# A minibinder against nicotinamide-nucleotide amidohydrolase PncC

The target is nicotinamide-nucleotide amidohydrolase PncC from Bacillota.

Target sequence: MHQESICNTNVKEEVLNEAVGALLIERDMNVSLAESCTGGQVMKCLSDVPGSSRYLAGGVVSYSNDLKINLLGVPREIIEQYGAVSEQTARLMAEGVKKITGTSLGVGITGIAGPDGGTEQKPIGLVYIALSGEDKTICQRNVFRGQRSEVRSSATNKALEMLWRYLLDVDNVNCENS

Starting binder: SKEEKDYFLSELLKQYERLKKKYKKKLKKVKEAYEEASDSSDSDEVVKEFIKIRMRFKKRMLRLMRIILKLLRQ

Co-folded model of the target and the binder:
């Protein structure tokens, strides 16, 4: 039996991706993403909305530190001092992808989805999510519960929520395009 | 007359700005409600309420813009 009509879906993701897209259009803004532990899941969720190419510029899946350094411009010294999973790295990933793509917003996500890679100081489920806007970059430290797939989905939901909450505060409203 | 057209346009533009201002206030209340939500079910309901508010605003704004555009074409 197919479960297409059963309520096992990630209802929040489907609602949030539509809501984020609507606000991006209203604000005449676009977004790019630098994802590590989420593996492109946030970009995929945003792209699920028909017409998303209007506001989704794309992004980078940067599993390696070399990609964070060479493509996103994260200074090697920051990764050496704070680690690839850190507030500092997440902020620079968001700012870097925004800069190289020329978008209004950039999202940076780095963390430890598991089942391996955690330490006492940086446990499995630790995910930093940064959003670089017009004037500021905000970053949230999260420790999500569950297995690898649940950590990745929770981080995806949080990234979409951060985008939605940020966009609610943006003053410009353009309603002609929706 | 031209004076009547200019008066109606001015009033419609004022209505346009009032509608935008009311919408912005409702969005701020949505954000506050989301921050106060205690679980994922409450959070989902707040996002669904946002969608309803946006749909109502878009319908009213589109109707108003159609009236303004008709007036400008004359």
């Amino acid at each position: 039996m197919h479960q297409e009509s059963i309520c096992n879906t990630n209802v929040k993701e489907e609602v949030l991706n539509e809501a984020v897209g609507a606000l991006l259009i209203e604000r005449d803004m676009n977004v790019s993403l630098a994802e590590s532990c989420t593996g492109g899941q946030v970009m995929k969720c945003l792209s699920d909305v028909p017409g998303s190419s209007r506001y989704l510029a794309g992004g980078v899946v940067s599993y390696s530190n070399d990609l964070k350094i060479n493509l996103l411009g994260v200074p090697r010294e920051i990764i050496e001092q704070y680690g690839a999973v850190s507030e500092q790295t997440a902020r620079l990933m968001a700012e870097g992808v925004k800069k190289i793509t020329g978008t209004s917003l950039g999202v940076g996500i780095t963390g430890i989805a598991g089942p391996d890679g955690g330490t006492e100081q940086k446990p499995i489920g630790l995910v930093y999510i940064a959003l670089s806007g017009e004037d500021k970059t905000i970053c949230q430290r999260n420790v999500f519960r569950g297995q690898r797939s649940e950590v990745r989905s929770s981080a995806t939901n949080k990234a979409l929520e951060m985008l939605w909450r940020y966009l609610l505060d943006v003053d410009n409203v353009n309603c002609e395009n929706s | 007359s031209k004076e009547e057209k200019d008066y109606f346009l001015s009033e419609l533009l004022k209505q346009y700005e009032r509608l935008k201002k009311k919408y912005k206030k409702k969005l701020k209340k949505v954000k506050e409600a989301y921050e106060e939500a205690s679980d994922s079910s409450d959070s989902d309901e707040v996002v669904k309420e946002f969608i309803k508010i946006r749909m109502r605003f878009k319908k009213r704004m589109l109707r108003l813009m159609r009236i303004i555009l008709k007036l400008l074409r004359q």

All structures and binding changes here are computational predictions, and none has been checked by experiment.

## Positions along both binder helices

Round 1 changes the binder's second helix: S to L at position 43, D to E at position 44 and V to M at position 46. The starting design has no reliable pose, so these residues have no assignable contacts. Impaired binding is predicted to follow. The variant cannot be placed reliably either.

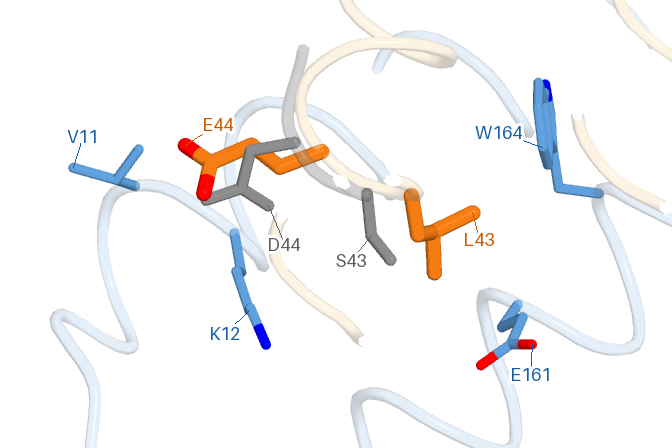
Mutations at 43 and 44 near target V11, K12, E161 and W164, with old side chains gray, new ones orange and target residues blue. These views use one predicted model apiece and draw its polar contacts as dashes; only those that persist from model to model count as bonds in the text.

Round 2 introduces E to L at position 35 and I to Y at position 51, neither with known contacts. Predicted affinity falls, and the pose stays uncertain.

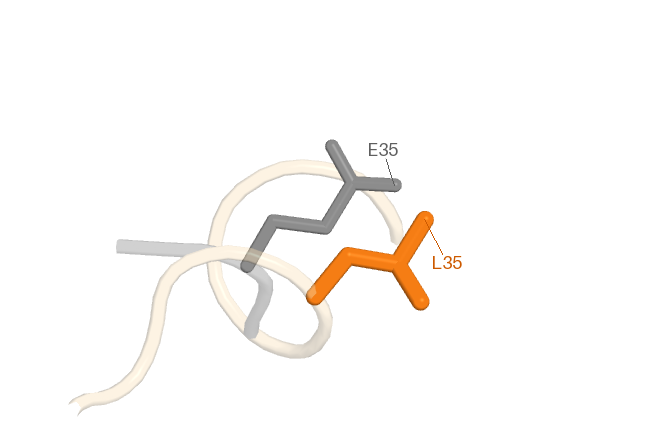
E to L at position 35, with the old binder overlaid on the new pose and no target residue nearby.

Round 3 models D to Y at position 44 and R to L at position 54, exchanging charges for hydrophobic groups. The pair appears to impair binding, with no dependable contacts to explain why.

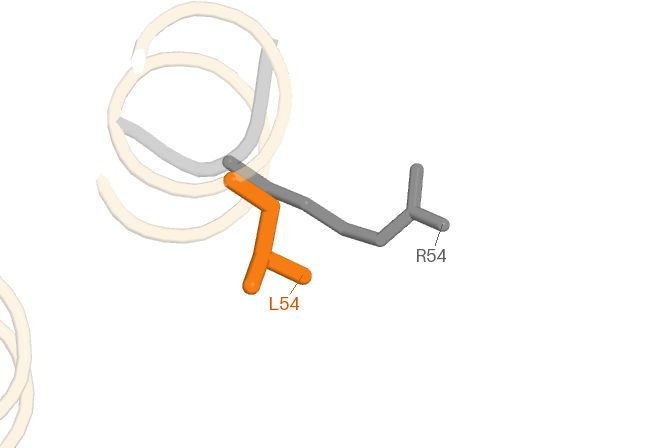
R to L at position 54, with the old binder overlaid on the new pose and no target residue nearby.

Round 4 makes K to G at position 24, in the first helix. The predicted effect is unfavorable. The pose remains unresolved, though glycine may destabilize the helix.

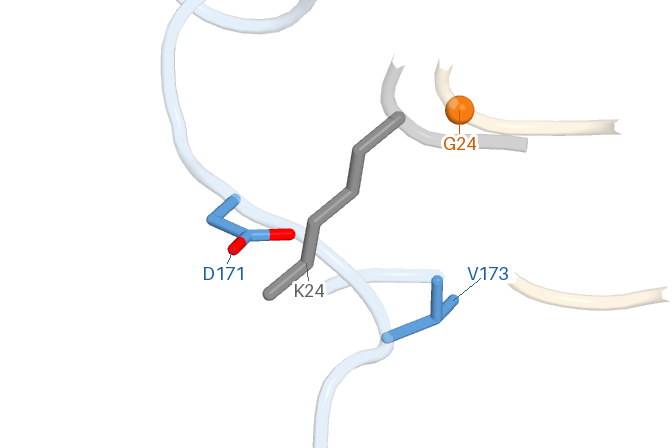
K to G at position 24, near target D171 and V173.

Round 5 removes a hydroxyl through Y to F at position 34. Should this be adopted, the target is expected to be held more weakly. No trustworthy pose emerges to supply a reason.

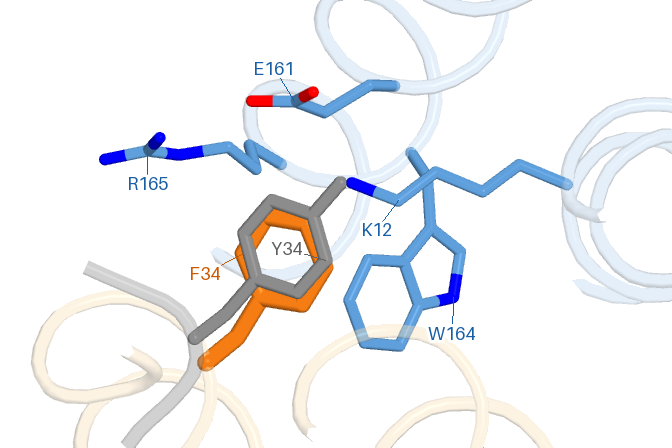
Y to F at position 34, near target K12, E161, W164 and R165.

Round 6 changes L to F at position 27 and S to R at position 43, enlarging both side chains. The computed result is impairment, again without a settled pose.

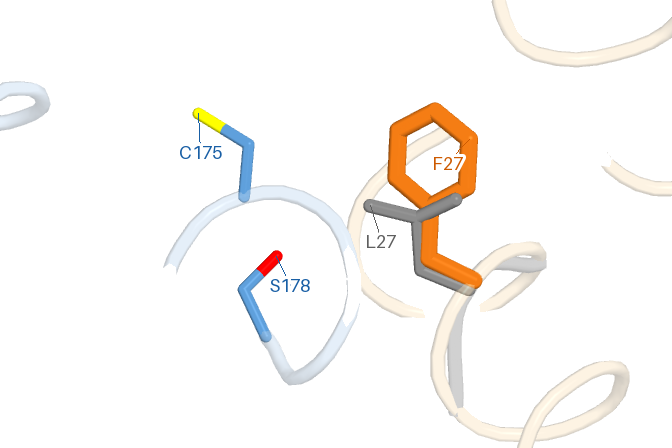
L to F at position 27 near target C175 and S178, with the old binder overlaid on the new pose.

Round 7 removes positive charge through K to A at position 31 and R to N at position 54. With these introduced, modeled affinity falls and the placement stays doubtful. The starting sequence remains the working design.

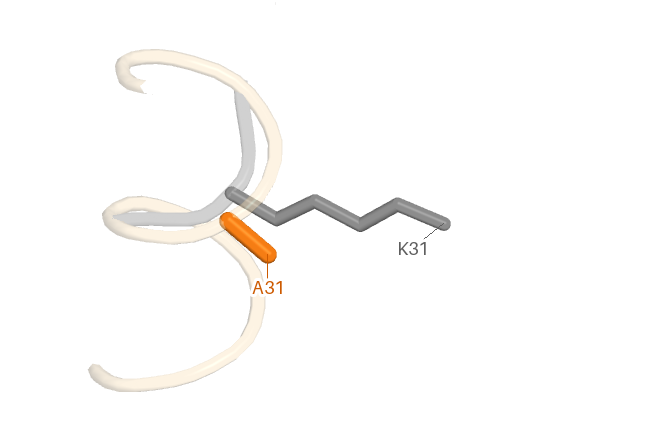
K to A at position 31, with the old binder overlaid on the new pose and no target residue nearby.

## The binder's second helix

Round 8 models S to E at position 43, K to M at position 58 and L to R at position 62, none with established contacts. The combination appears to enhance binding and becomes the working design. A credible pose now forms: binder E43 makes a salt bridge with target K12, M58 rests against target E26, and R62 has no persistent partner. A charge pair and distant packing could anchor the helix, but the mutations' separate contributions are unknown.

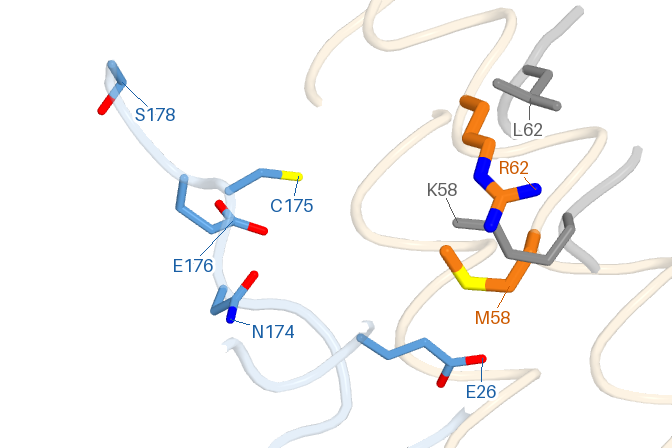
Mutations at 58 and 62, near target E26, N174, C175, E176 and S178.

Round 9 makes R to H at position 54 and M to S at position 55. Binder R54 lies against target A22 and E26, forming a salt bridge with the latter, while M55 has no lasting contact. The prediction is favorable, and both mutations are kept.

H54 retains the packing without the salt bridge, and S55 has no steady partner. Binder I51 gains contact with target E18 and A19, and R62 with target C175, although binder Y23 loses its hydrogen bond to target E26. Smaller side chains may let the helix settle closer.

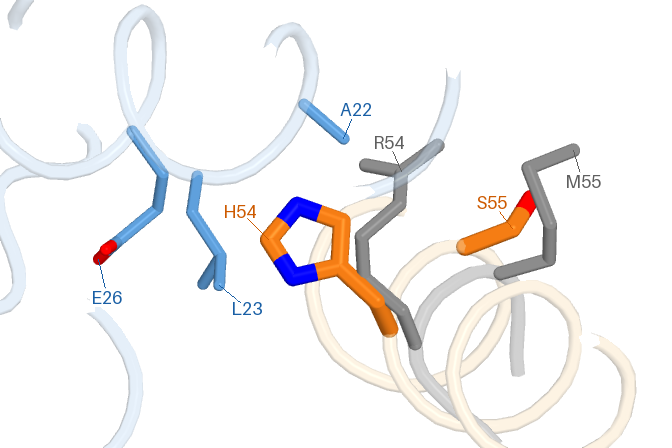
Mutations at 54 and 55, near target A22, L23 and E26.

## Around target E26 and V173

Round 10 combines K to L at position 20 with M to T at position 58. Binder K20 only grazes target V173, whereas M58 sits against both E26 and V173. Should these be adopted, a weaker hold is predicted. L20 now meets V173, but T58 reaches only E26. Binder Y23, L27 and M61 also lose their packing on target V173, L168 and C175, respectively, which probably outweighs the gain.

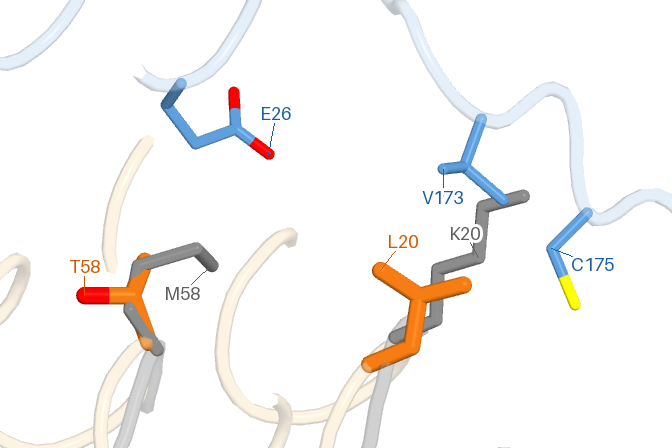
Mutations at 20 and 58, near target E26, V173 and C175.

Round 11 changes the same methionine alone, M to N at position 58. Impairment follows in the model. N58 merely brushes target C175, and binder Y16 and R62 lose their contacts there. New hydrogen bonds from binder Y23 and H54 to target E26 apparently do not compensate. Together with the threonine variant, this suggests that position 58 benefits from a long, nonpolar side chain.

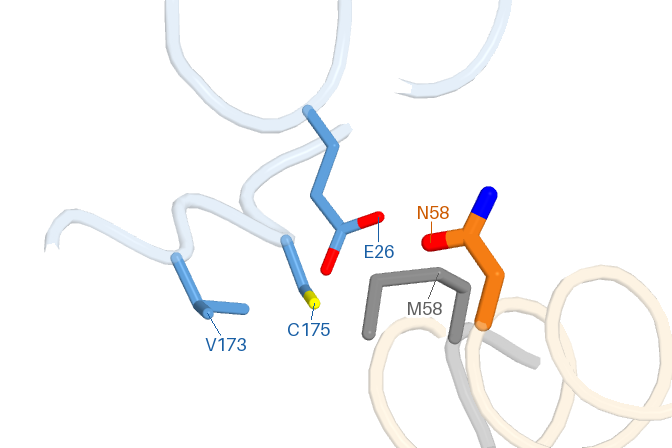
M to N at position 58, near target E26, V173 and C175.

Round 12 introduces Y to R at position 23 and I to L at position 51. Binder Y23 rests on target V173, and I51 on target E18 and A19. Predicted affinity falls sharply. L51 keeps those contacts. R23 forms a salt bridge with target E26, but leaves V173 and approaches the positively charged target R27. Lost packing and repulsion are plausible causes.

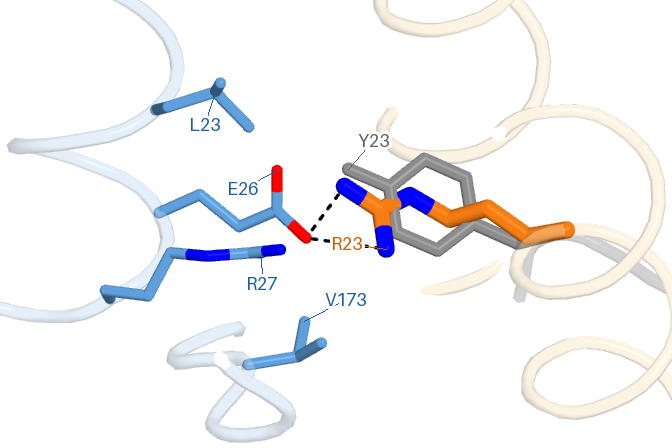
Y to R at position 23, near target L23, E26, R27 and V173.

Round 13 models Y to R at position 23 alone, again replacing the ring that meets target V173. It appears to impair binding severely, and no reliable pose survives. The arginine is thus enough for a large predicted loss without any change at 51.

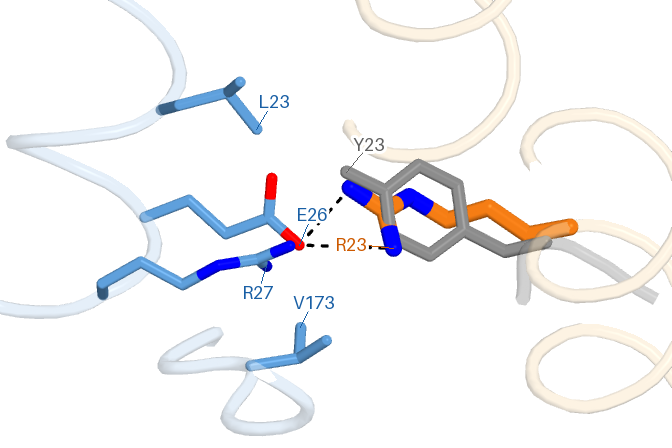
The single mutation Y to R at position 23, near target L23, E26, R27 and V173.

Round 14 makes H to N at position 54, where the binder's histidine leans on target A22 and E26. The computed effect is favorable, and N54 joins the working design. It hydrogen-bonds to E26, while binder Y23 gains a hydrogen bond to target R27 and R62 loses one to target S178. A compact amide may suit the neighboring carboxylate. Asparagine here was also part of the setback in round 7, but with another mutation and in a binder lacking a settled pose.

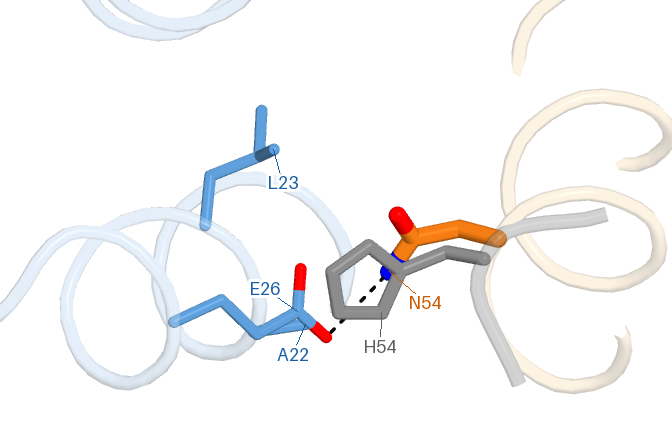
H to N at position 54, near target A22, L23 and E26.

## Around target K12, V15 and C175

Round 15 pairs E to F at position 43 with K to A at position 48. Binder E43 forms the salt bridge with target K12, and K48 lies along target V15. Should the pair be adopted, the target is predicted to be held far more weakly. F43 touches K12 but cannot pair with its charge, A48 scarcely reaches V15, and binder I51 loses target A19. Either mutation could be responsible.

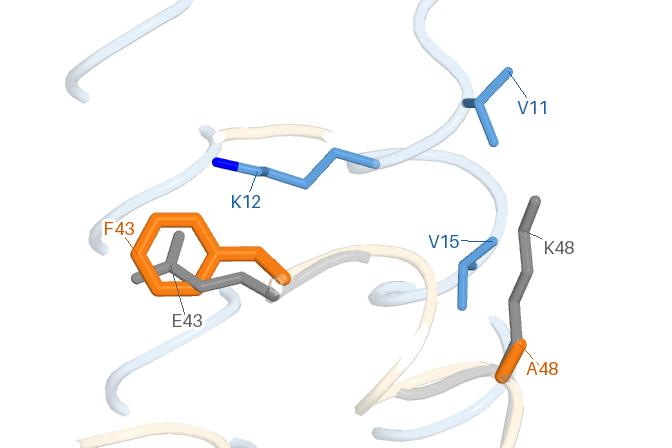
Mutations at 43 and 48, near target V11, K12 and V15.

Round 16 changes E to D at position 43, D to S at position 44 and M to I at position 61. Binder E43 and D44 both engage target K12, and M61 contacts target C175. What follows is a large predicted impairment, and the pose becomes unreliable. Shorter side chains may fail to reach their partners, but no single cause is isolated.

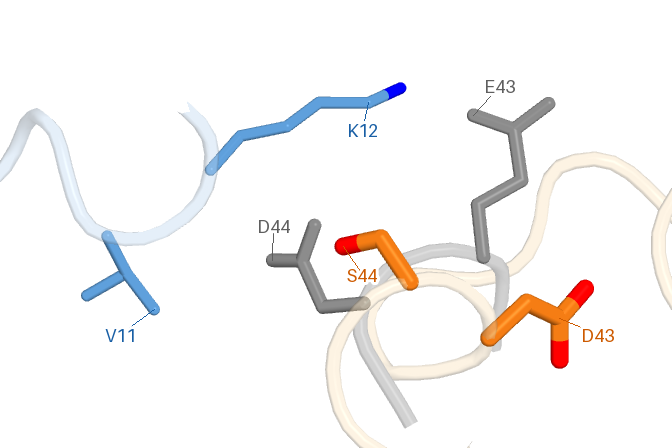
Mutations at 43 and 44 near target V11 and K12, with the variant overlaid on the earlier pose.

Round 17 introduces D to V at position 44, where the binder's aspartate rests against target K12. Modeled affinity rises, and the mutation is carried forward. V44 nestles against target V11, V15 and K12, probably the lysine's aliphatic stem. This patch seems to suit a compact hydrophobic residue. Glutamate, tyrosine and serine here all accompanied predicted losses, though never as single mutations.

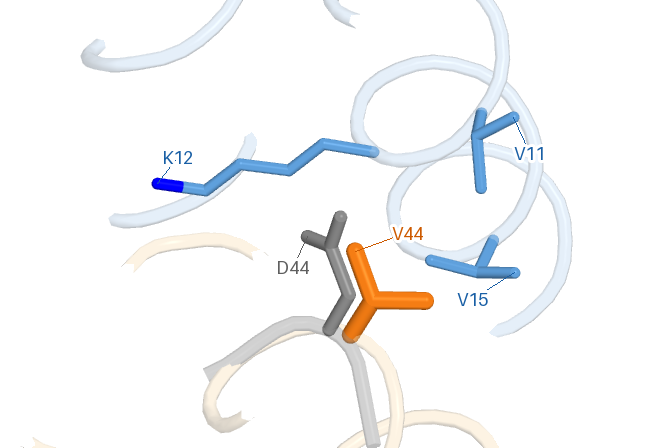
D to V at position 44, near target V11, K12 and V15.

Round 18 models Y to W at position 16 and K to Y at position 48, residues that touch target C175 and V15, respectively. The pair appears to impair binding greatly. Neither new ring finds a stable contact, and binder I51 and L69 lose target A19 and E176. The added bulk may disturb how both helices sit.

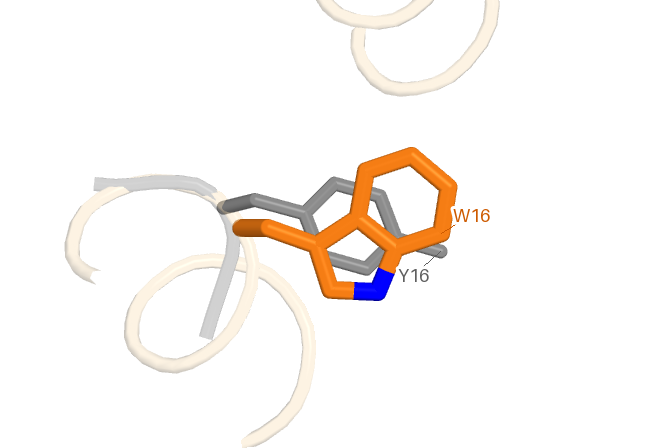
Y to W at position 16, with the old binder overlaid on the new pose and no target residue nearby.

## The complete interface

The best design comes from round 17 and carries E43, V44, N54, S55, M58 and R62. It has a confidently modeled interface and is predicted to bind far better than the start.

Final binder: SKEEKDYFLSELLKQYERLKKKYKKKLKKVKEAYEEASDSSDEVEVVKEFIKINSRFMKRMRRLMRIILKLLRQ

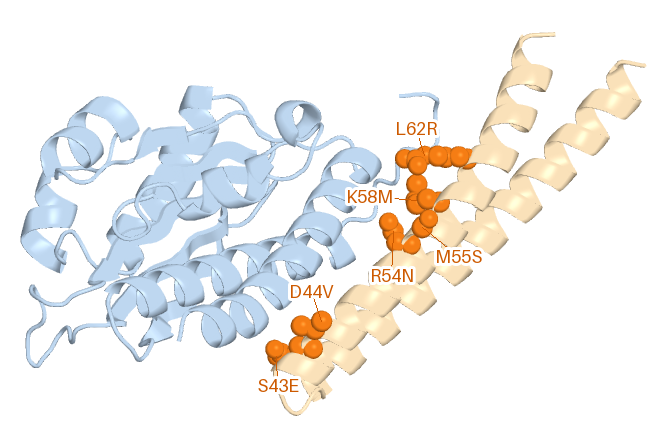
The final complex, with the target pale blue, the binder pale orange and side chains that differ from the start as orange spheres.

The predictions favor hydrophobic cover along the target's helices. Compact V44 fits target V11, K12 and V15, while binder L27, V30, V47, F50 and I51 together cover V15, L16, A19, L23, W164 and L168. At the target's C-terminal loop, the preference is for an aromatic at binder position 23 and methionine at 58 against V173, with Y16, M61, R62 and M65 against C175.

Around this packing, the favored design pairs binder E43 with target K12, K24 with D171, K31 with D169 and E35 with R165. Binder N54 hydrogen-bonds to target E26, Y23 to R27, and Y34 to K12 and E161.

The predictions argue against arginine at binder position 23, glycine at 24, phenylalanine at 34 and short polar residues at 58. Less certainly, since the mutations came in groups, they disfavor replacing E43 or K48 and enlarging Y16. A new salt bridge or hydrogen bond is not expected to help when it costs established packing.